# Notebook: a nanobody against an EF-Tu-like domain

The chemical problem at this site was one of mixed character. A greasy strip of beta-strand, with an exposed aromatic ring, lay among several positively charged side chains and a lone glutamate. A binder had to cover the greasy part without leaving the charged and polar groups around it poorly matched.

The target was the translation elongation factor EFTu-like domain-containing protein from Actinoallomurus. The structures and the binding outcomes below are all computer predictions, not measurements, and any of them could be mistaken.

Target sequence: MSTHDFHFVVERVFGIAGRGTVAVGTLVSGQVTSGDTVCLHTDAGIVRVDDVWVELTGAGTDRLALLFRGLTKEDLLPGTIVRSCRD

Starting nanobody sequence: QVQLQESGGGLVQAGGSLRLSCTVSGRIFGGDLMGWFRQAAGKGREFVAAMFWDGAIAYHTDSVKGRFTISKDSAKNTMYLQMNSLKPEDTAVYYCAHDPRGDSMDVDDPYINWGQGTQVTVSS

In silico complex, binder last:
């Protein structure tokens, strides 16, 4: 299991019916790999999410798209912080 | 309300390439979401790829990743799907889709604007 000082800020979100929710945002620091577990810092609390899928979104390397298979658009708002989970 | 028109479909042999176009009449804003779906005979319409109009993201479904590429030409108000290494299972009617809210690529979402479709047929 990979754990890192991962810090990602959600900027845009869209849902794909039957597949999950895609969050696009900026990688502030650290790294993430497809299959990793991450923690979302939401208004309702911290949510642990397994098996996140990662795609780089074009020119430059500071933007990522994360697919969250078990979440809806309502679970991910712009501004949501996604981080490594703490022990 | 925008109108969407697909073009570029046709008959191609397996291993070949096609580029589909989706020309938009009306205004598209940078936060709008544009995408491609396809529907094979007897099946439901399925997601292929999407991008935000400002170019911030391009996301492709797993079955086409590495073979298909979504792109745009903002000056021509046109979205593209470059399809390489085509397989018979890619045979379908391809539709472009537009969500003016930048929110969803969902067949059942009433806010999605759809084109009329273009047939792609890949012979074995």
């Amino acid at each position: 299991m990979s754990t890192h000082d991962f810090h990602f800020v959600v900027e845009r979100v869209f849902g794909i019916a039957g597949r999950g929710t895609v969050a696009v945002g900026t990688l502030v620091s650290g790294q993430v790999t497809s299959g990793d577990t991450v923690c979302l810092h939401t208004d309702a609390g911290i949510v642990r999410v397994d098996d996140v899928w990662v795609e780089l979104t074009g020119a430059g390397t500071d933007r990522l798209a994360l697919l969250f298979r078990g979440l809806t658009k309502e679970d991910l708002l712009p501004g949501t912080i996604v981080r490594s989970c703490r022990d | 309300q925008v109108q969407l028109q697909e073009s570029g479909g046709g008959l191609v042999q397996a291993g070949g390439s096609l580029r589909l176009s989706c020309t938009v009449s009306g205004r598209i804003f940078g936060g709008d979401l544009m995408g491609w779906f396809r529907q094979a005979a007897g099946k439901g319409r399925e997601f292929v790829a999407a991008m935000f109009w400002d170019g911030a993201i391009a996301y492709h479904t797993d079955s086409v990743k590495g073979r298909f590429t979504i792109s745009k030409d903002s000056a021509k108000n046109t979205m593209y799907l470059q399809m390489n290494s085509l397989k018979p299972e890619d045979t379908a009617v391809y539709y472009c889709a537009h969500d003016p809210r930048g929110d969803s690529m969902d067949v059942d979402d009433p806010y999605i604007n759809w084109g009329q479709g273009t047939q792609v047929t890949v012979s074995s």

Residues are counted sequentially along each chain, not by an antibody numbering scheme. In the starting model, the binder's Leu33, Ala50 and Phe52 lay against target Phe14, while its Tyr59 covered Ile16, Val22 and Glu55. Binder Asp54 formed a salt bridge with target Arg12, and binder Asp103 formed one with target Lys73. Each candidate below was compared with the parent sequence, meaning the best design so far.

## CDR3 and the CDR2 strand

The first candidate carried the CDR3 mutations G102L and S104D. It came out behind in the prediction, so the parent sequence stayed. Gly102 had lightly touched target Val13 and Phe14, and Ser104 had lightly touched Phe14, Gly15 and Lys73. The model gave no dependable placement for the new side chains, so the contacts could not explain the result.

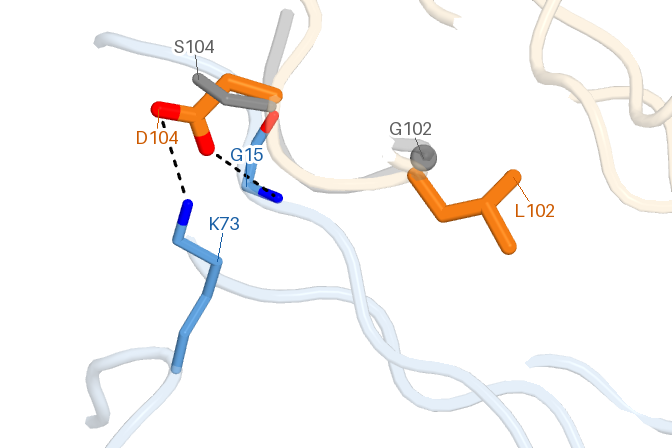
Close-up of S104D and G102L near target Gly15 and Lys73, with the old side chains in gray, the new ones in orange and the target's residues in blue. The close-ups each come from a single predicted structure, whose polar contacts are dashed; the text goes by what most predictions agree on, which may be fewer bonds.

The next candidate paired I57M with A58R, both in CDR2. The predicted effect was neutral, and the parent sequence was kept. Ile57 had rested on target Val24, Thr57 and Ala65; Met57 covered Phe14 and Val24 instead. Arg58 made only slight contact with Thr57. One greasy side chain had replaced another at position 57, which may be why little changed.

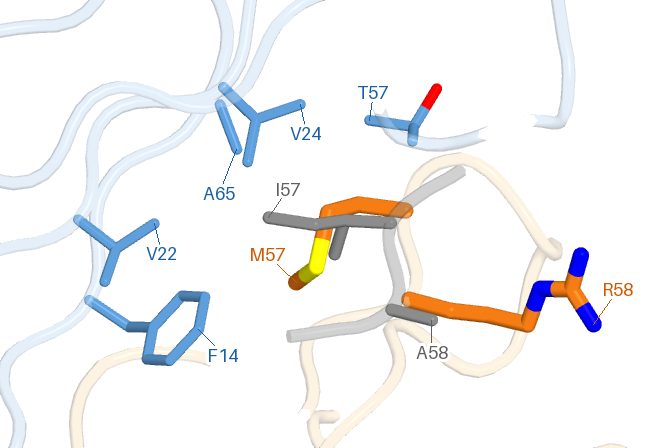
Close-up of I57M and A58R with target Phe14, Val22, Val24, Thr57 and Ala65.

Y59V in CDR2 and M105L in CDR3 were then tried together. Predicted binding was essentially unchanged, and neither mutation was carried forward. Val59 gave up Tyr59's contacts with target Ile16, Val22 and Glu55 and touched Phe14 instead. Leu105 kept the backbone hydrogen bond with Gly15, as expected for a bond that does not involve the side chain.

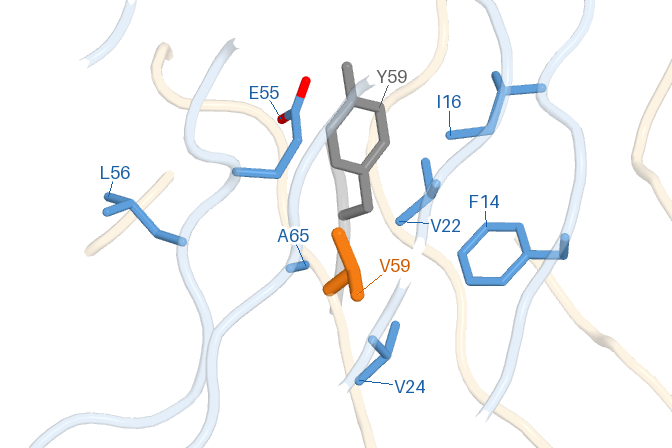
Close-up of Y59V with target Phe14, Ile16, Val22, Val24, Glu55, Leu56 and Ala65.

A candidate with G30D in CDR1 and D103A in CDR3 came out level with the parent sequence, which remained in place. Asp30 made no lasting contact with the target. Ala103 lost the salt bridge to target Lys73, but kept the backbone hydrogen bond with Gly15 and still lay against the lysine. In this model, that salt bridge seemed to contribute little.

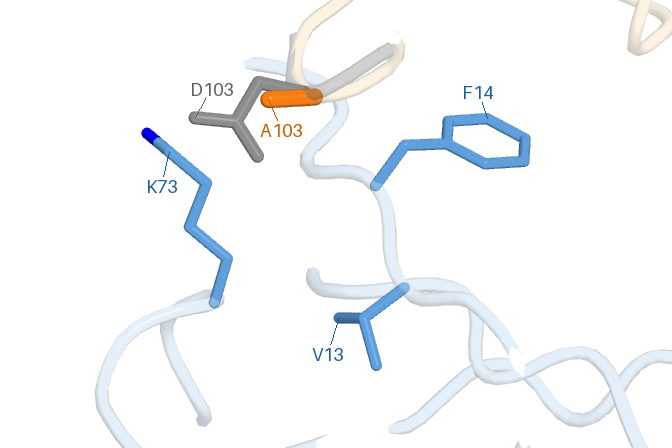
Close-up of D103A with target Val13, Phe14 and Lys73.

Y59W and D103I followed, and again the prediction showed no clear difference, so the parent sequence stood. Trp59 kept target Val22 and Glu55, gave up Ile16, and reached Ala65 and Leu67. Ile103 lost the salt bridge with Lys73 but not the backbone bond with Gly15. Binder Ala50 also lost its contact with Phe14, so gains and losses may have offset each other.

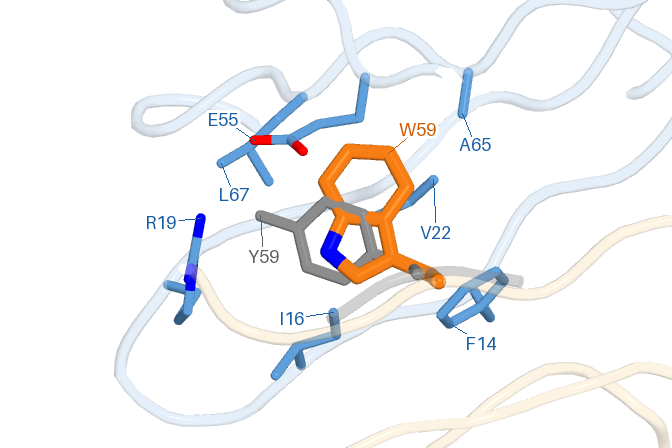
Close-up of Y59W with target Phe14, Ile16, Arg19, Val22, Glu55, Ala65 and Leu67.

## The loops around Phe14

G30S in CDR1 was combined with S104G in CDR3. The candidate matched the parent sequence in predicted binding and was not adopted. Ser30 found no steady partner, and Gly104 kept slight contact with target Phe14 and Gly15. Elsewhere, binder Tyr59 and Asp62 both engaged Arg19, while Ala50 lost Phe14 and Tyr59 lost Val22. Such a mixed exchange fits a neutral result.

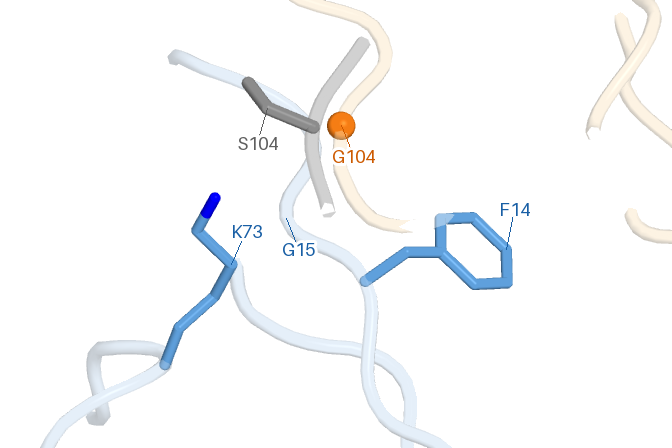
Close-up of S104G with target Phe14, Gly15 and Lys73.

G102F and D106T changed two CDR3 positions at once. Predicted binding was weaker, and the parent sequence was retained. Before the change, Gly102 had touched target Val13 and Phe14 lightly, and Asp106 had rested on Ala17. No trustworthy pose emerged for the mutant, so the cause stayed open.

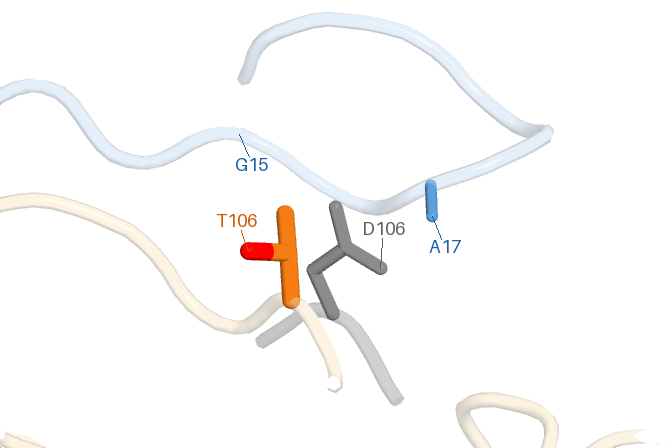
Close-up of D106T with target Gly15 and Ala17.

The candidate bearing F52L in CDR2 and S104P in CDR3 also fell behind in the prediction, leaving the parent sequence unchanged. Phe52 had covered target Arg12 and Phe14. Leucine is greasy but has no aromatic ring, which may have suited this spot less well, though the pose was too uncertain to test that idea.

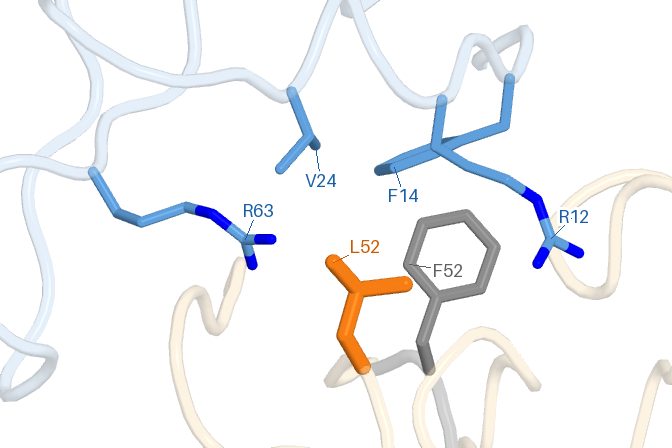
Close-up of F52L with target Arg12, Phe14, Val24 and Arg63.

G30R in CDR1 and A58Y in CDR2 gave a predicted effect close to zero, and the parent sequence was kept. Arg30 held no steady contact. Tyr58 spread over target Phe14, Ile16, Val22, Glu55, Leu56 and Ala65 and formed a hydrogen bond to Arg19. Meanwhile, binder Ile57 lost Thr57 and Ala65, and Tyr59 lost Val22. The new ring may largely have taken over surface its neighbors already covered.

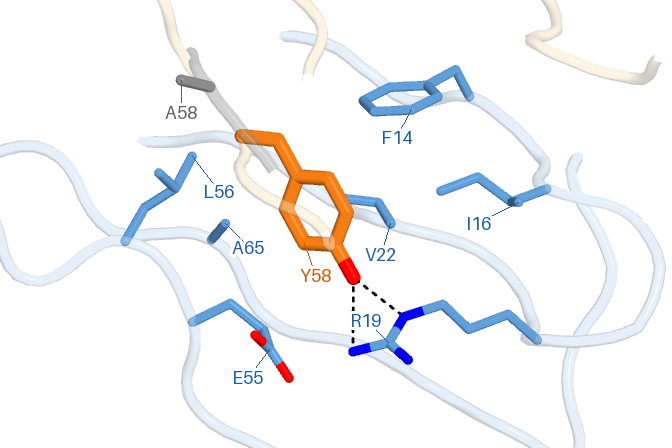
Close-up of A58Y with target Phe14, Ile16, Arg19, Val22, Glu55, Leu56 and Ala65.

## CDR2 and CDR1 near Arg12

F52Y and A56V, both in CDR2, came next. This candidate came out ahead in the prediction and became the new parent sequence. Tyr52 kept Phe52's contacts with target Arg12 and Phe14. Val56 touched Arg12, whereas Ala56 had offered a backbone hydrogen bond to Thr57. The larger greasy side chain at position 56 may have helped, but the two mutations were not separated.

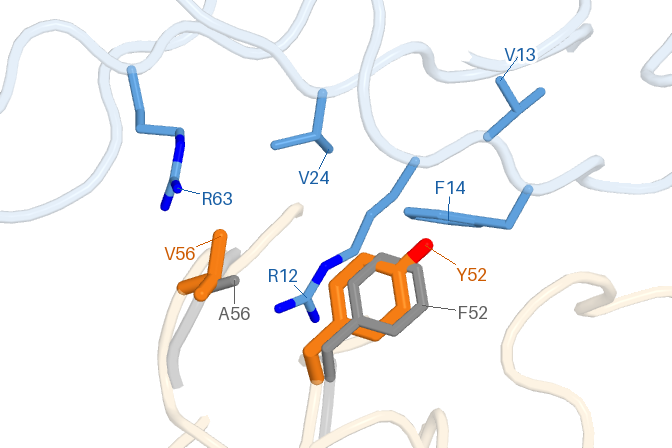
Close-up of F52Y and A56V with target Arg12, Val13, Phe14, Val24 and Arg63.

On that background, A58I in CDR2 and S104I in CDR3 gave weaker predicted binding and were dropped. Ile58 only grazed target Leu56, and Ile104 kept light contact with Phe14 and Gly15. Val56 lost Arg12, and binder Ile57 lost Thr57 and Ala65. The added bulk may have disturbed the neighboring packing.

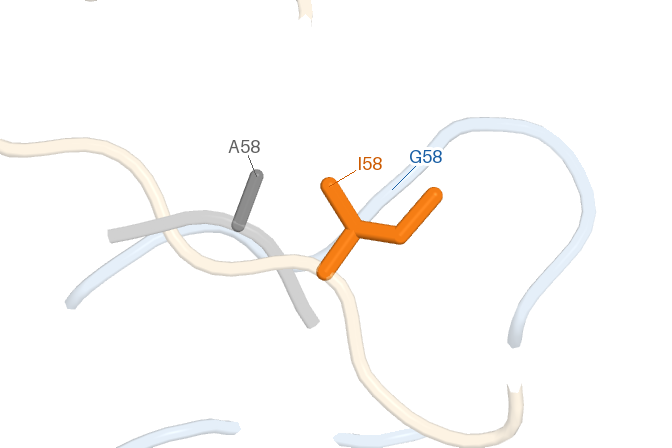
Close-up of A58I with target Gly58.

G31A in CDR1 and D54L in CDR2 were tested together, and the candidate fell far behind in the prediction. The parent sequence stayed. Gly31 had touched target Arg12 slightly, while Asp54 had formed a salt bridge with it. Leucine carries no charge and could not replace that pairing, a likely reason for the drop, although the mutant's pose was unreliable.

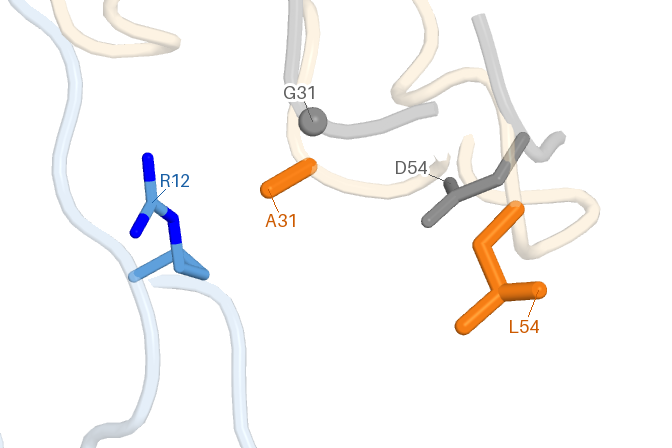
Close-up of D54L and G31A with target Arg12.

G31D and I57D placed an aspartate in CDR1 and another in CDR2. The predicted effect was positive, and both mutations entered the parent sequence. Asp31 formed a salt bridge with target Arg12. Asp57 formed salt bridges with Arg12 and Arg63 and kept contact with Val24, though Ile57's contacts with Thr57 and Ala65 were gone. Opposite charges probably favored the change, with no way to divide the credit.

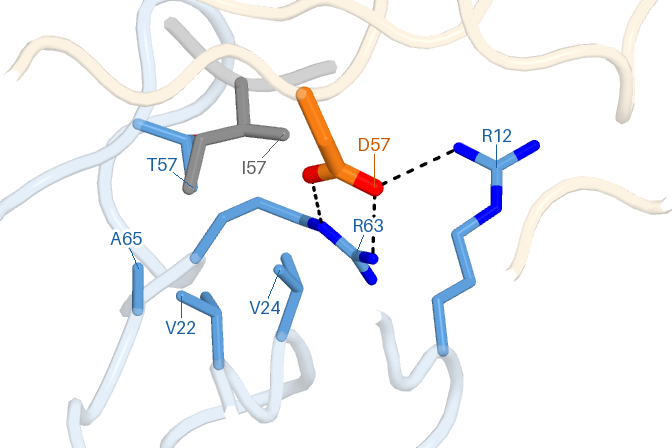
Close-up of I57D with target Arg12, Val22, Val24, Thr57, Arg63 and Ala65.

## The CDR2 strand between Arg63 and Glu55

D57E and Y59H were then introduced into CDR2. Predicted binding was stronger, and this candidate became the parent sequence. Glu57 lost the salt bridge with target Arg12 but kept the one with Arg63, and it also lay against Val24, Thr57 and Leu64. His59 gave up Phe14, kept Ile16 and Val22, and hydrogen-bonded to Arg19 and Glu55. The polar ring may have suited those charged neighbors, but the pair was tested only as a unit.

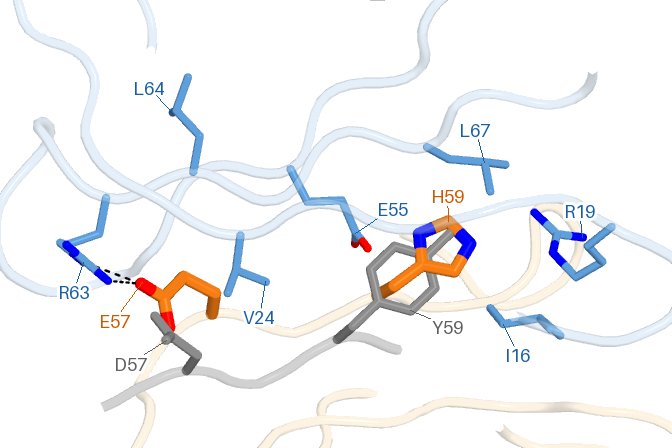
Close-up of Y59H and D57E with target Ile16, Arg19, Val24, Glu55, Arg63, Leu64 and Leu67.

E57A and H59Y altered the same two positions. The candidate came out far behind in the prediction, and the parent sequence held. Ala57 kept only target Val24, losing the salt bridge with Arg63. Tyr59 regained contact with Glu55 but lost the hydrogen bonds to Arg19 and Glu55. Aspartate at 57 had done better alongside the same Tyr59, so the missing negative charge was a plausible cause.

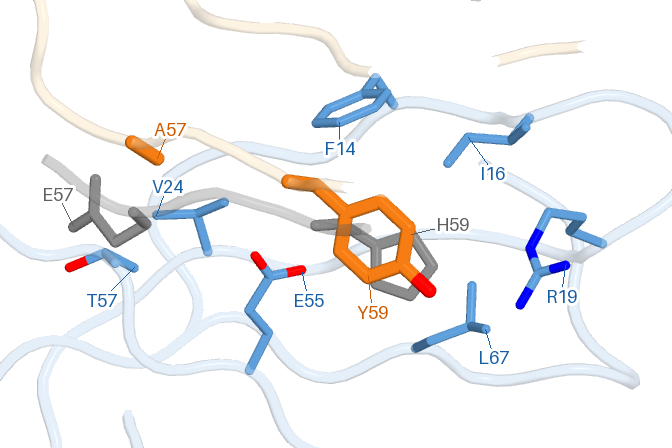
Close-up of H59Y and E57A with target Phe14, Ile16, Arg19, Val24, Glu55, Thr57 and Leu67.

G55W and V56T, also in CDR2, produced a strongly negative predicted effect and were discarded. Trp55 gained broad contact with target Glu11, Arg12, Val24, Gly25 and Arg63, where Gly55 had only brushed Arg12. Thr56 kept a slight touch on Thr57 and lost Arg63. The extra contacts around the tryptophan do not explain so large a fall.

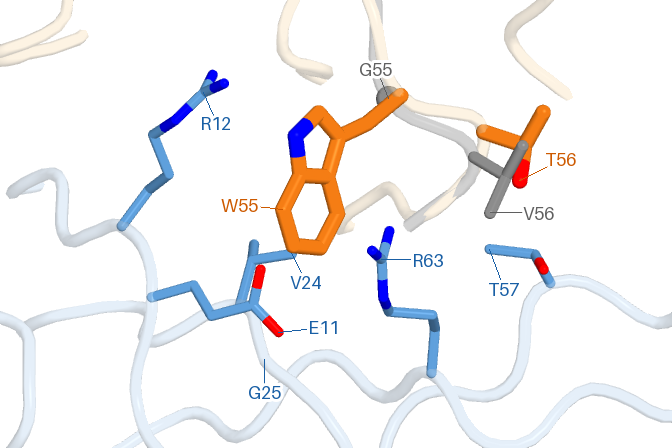
Close-up of G55W and V56T with target Glu11, Arg12, Val24, Gly25, Thr57 and Arg63.

## CDR1 and the neighbors of Phe14

D31S and L33M, both in CDR1, left the candidate far behind in the prediction, so the parent sequence was unchanged. Ser31 only touched target Arg12 lightly, where Asp31 had formed a salt bridge. Met33 still covered Phe14, as Leu33 had. Losing the negative charge was the likelier reason, although binder Tyr52 also lost its hydrogen bond to the backbone of Val13.

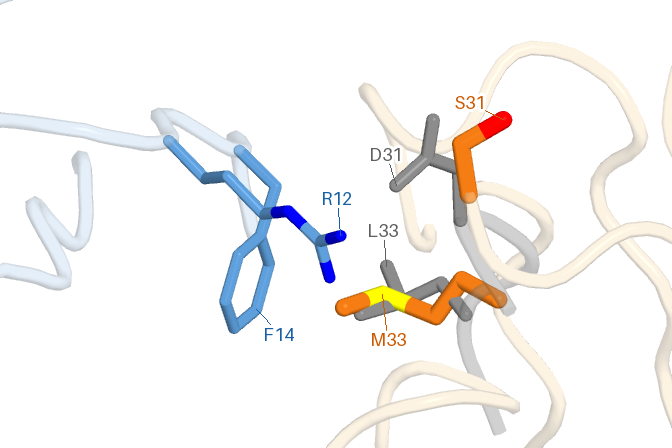
Close-up of L33M and D31S with target Arg12 and Phe14.

Y52F in CDR2 and S104F in CDR3 gave weaker predicted binding, and neither was kept. Phe52 stayed against target Arg12, Phe14 and Val24, but without tyrosine's hydroxyl it lost the hydrogen bond to the backbone of Val13. That may account for part of the drop. Around Phe104 the CDR3 contacts also shifted, and binder Asp106 lost Ala17.

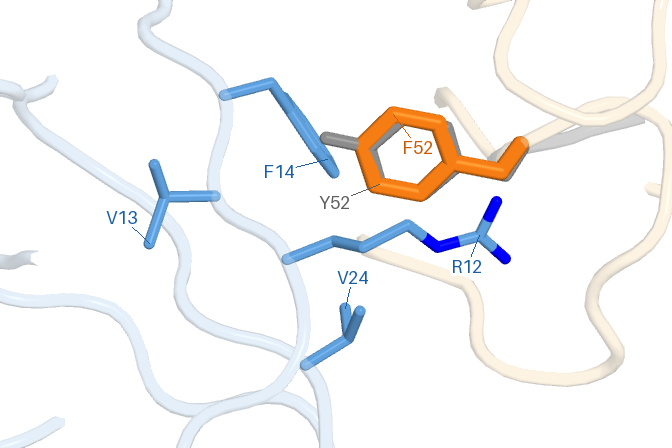
Close-up of Y52F with target Arg12, Val13, Phe14 and Val24.

L33F in CDR1 and E57P in CDR2 made up another candidate, which came out far behind in the prediction; the parent sequence stood. Leu33 had covered target Phe14, and Glu57 had formed the salt bridge with Arg63. Proline has no charge to replace it, a probable handicap, but the mutant's pose was too uncertain to say more.

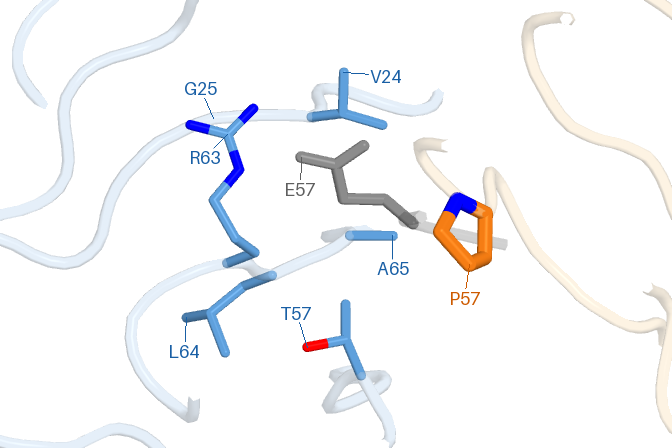
Close-up of E57P, laid onto the earlier design's pose, with target Val24, Gly25, Thr57, Arg63, Leu64 and Ala65.

## The assembled interface

The best design overall was the candidate that introduced D57E and Y59H. Relative to the start it carried G31D, F52Y, A56V, I57E and Y59H, and its predicted binding was far stronger. Confidence in the modelled interface was moderate.

Final sequence: QVQLQESGGGLVQAGGSLRLSCTVSGRIFGDDLMGWFRQAAGKGREFVAAMYWDGVEAHHTDSVKGRFTISKDSAKNTMYLQMNSLKPEDTAVYYCAHDPRGDSMDVDDPYINWGQGTQVTVSS

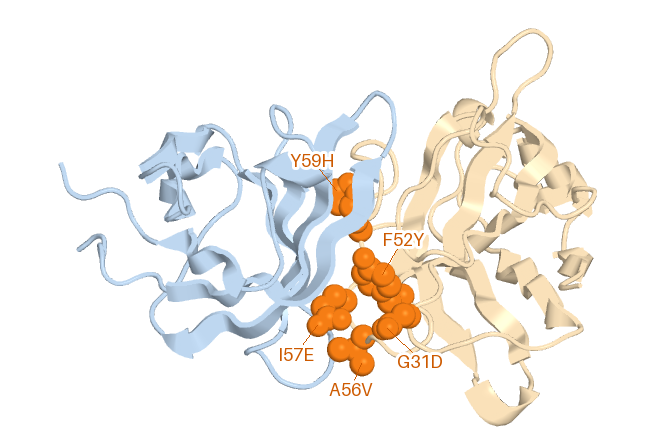
The whole final complex, with the target in pale blue, the binder in pale orange and the side chains that differ from the start as orange spheres.

## What this target wants from a binder

The predictions favor negative charge facing the target's arginines. Binder positions 31 and 54 did best as aspartate, beside Arg12, and position 57 did best as glutamate, beside Arg63. Every uncharged replacement for these acids fell far behind, though always with a second mutation present. The acid at 103 was different: alanine and isoleucine were both tolerated there, despite losing the salt bridge with Lys73.

Around target Phe14, the predictions favor leucine at 33 and tyrosine at 52, which pairs an aromatic ring with a hydroxyl. Valine at 56 looks suitable beside Thr57 and Arg63. Histidine at 59 appears to suit the space between Arg19 and Glu55, but its benefit was never separated from that of glutamate at 57; before those changes, valine and tryptophan at 59 had performed about as well as tyrosine.

The main thing to avoid is bulk where the binder is small. Larger residues at 102 and 104 accompanied weaker predictions every time, while glycine at 104 was neutral. Tryptophan at 55 did very badly despite its many contacts. Each of these was tested with a partner mutation, so the blame remains shared. Position 30 mattered little: aspartate, serine and arginine there all came in candidates that matched the parent sequence. For this target, well-matched charge appears to count for more than added contact area.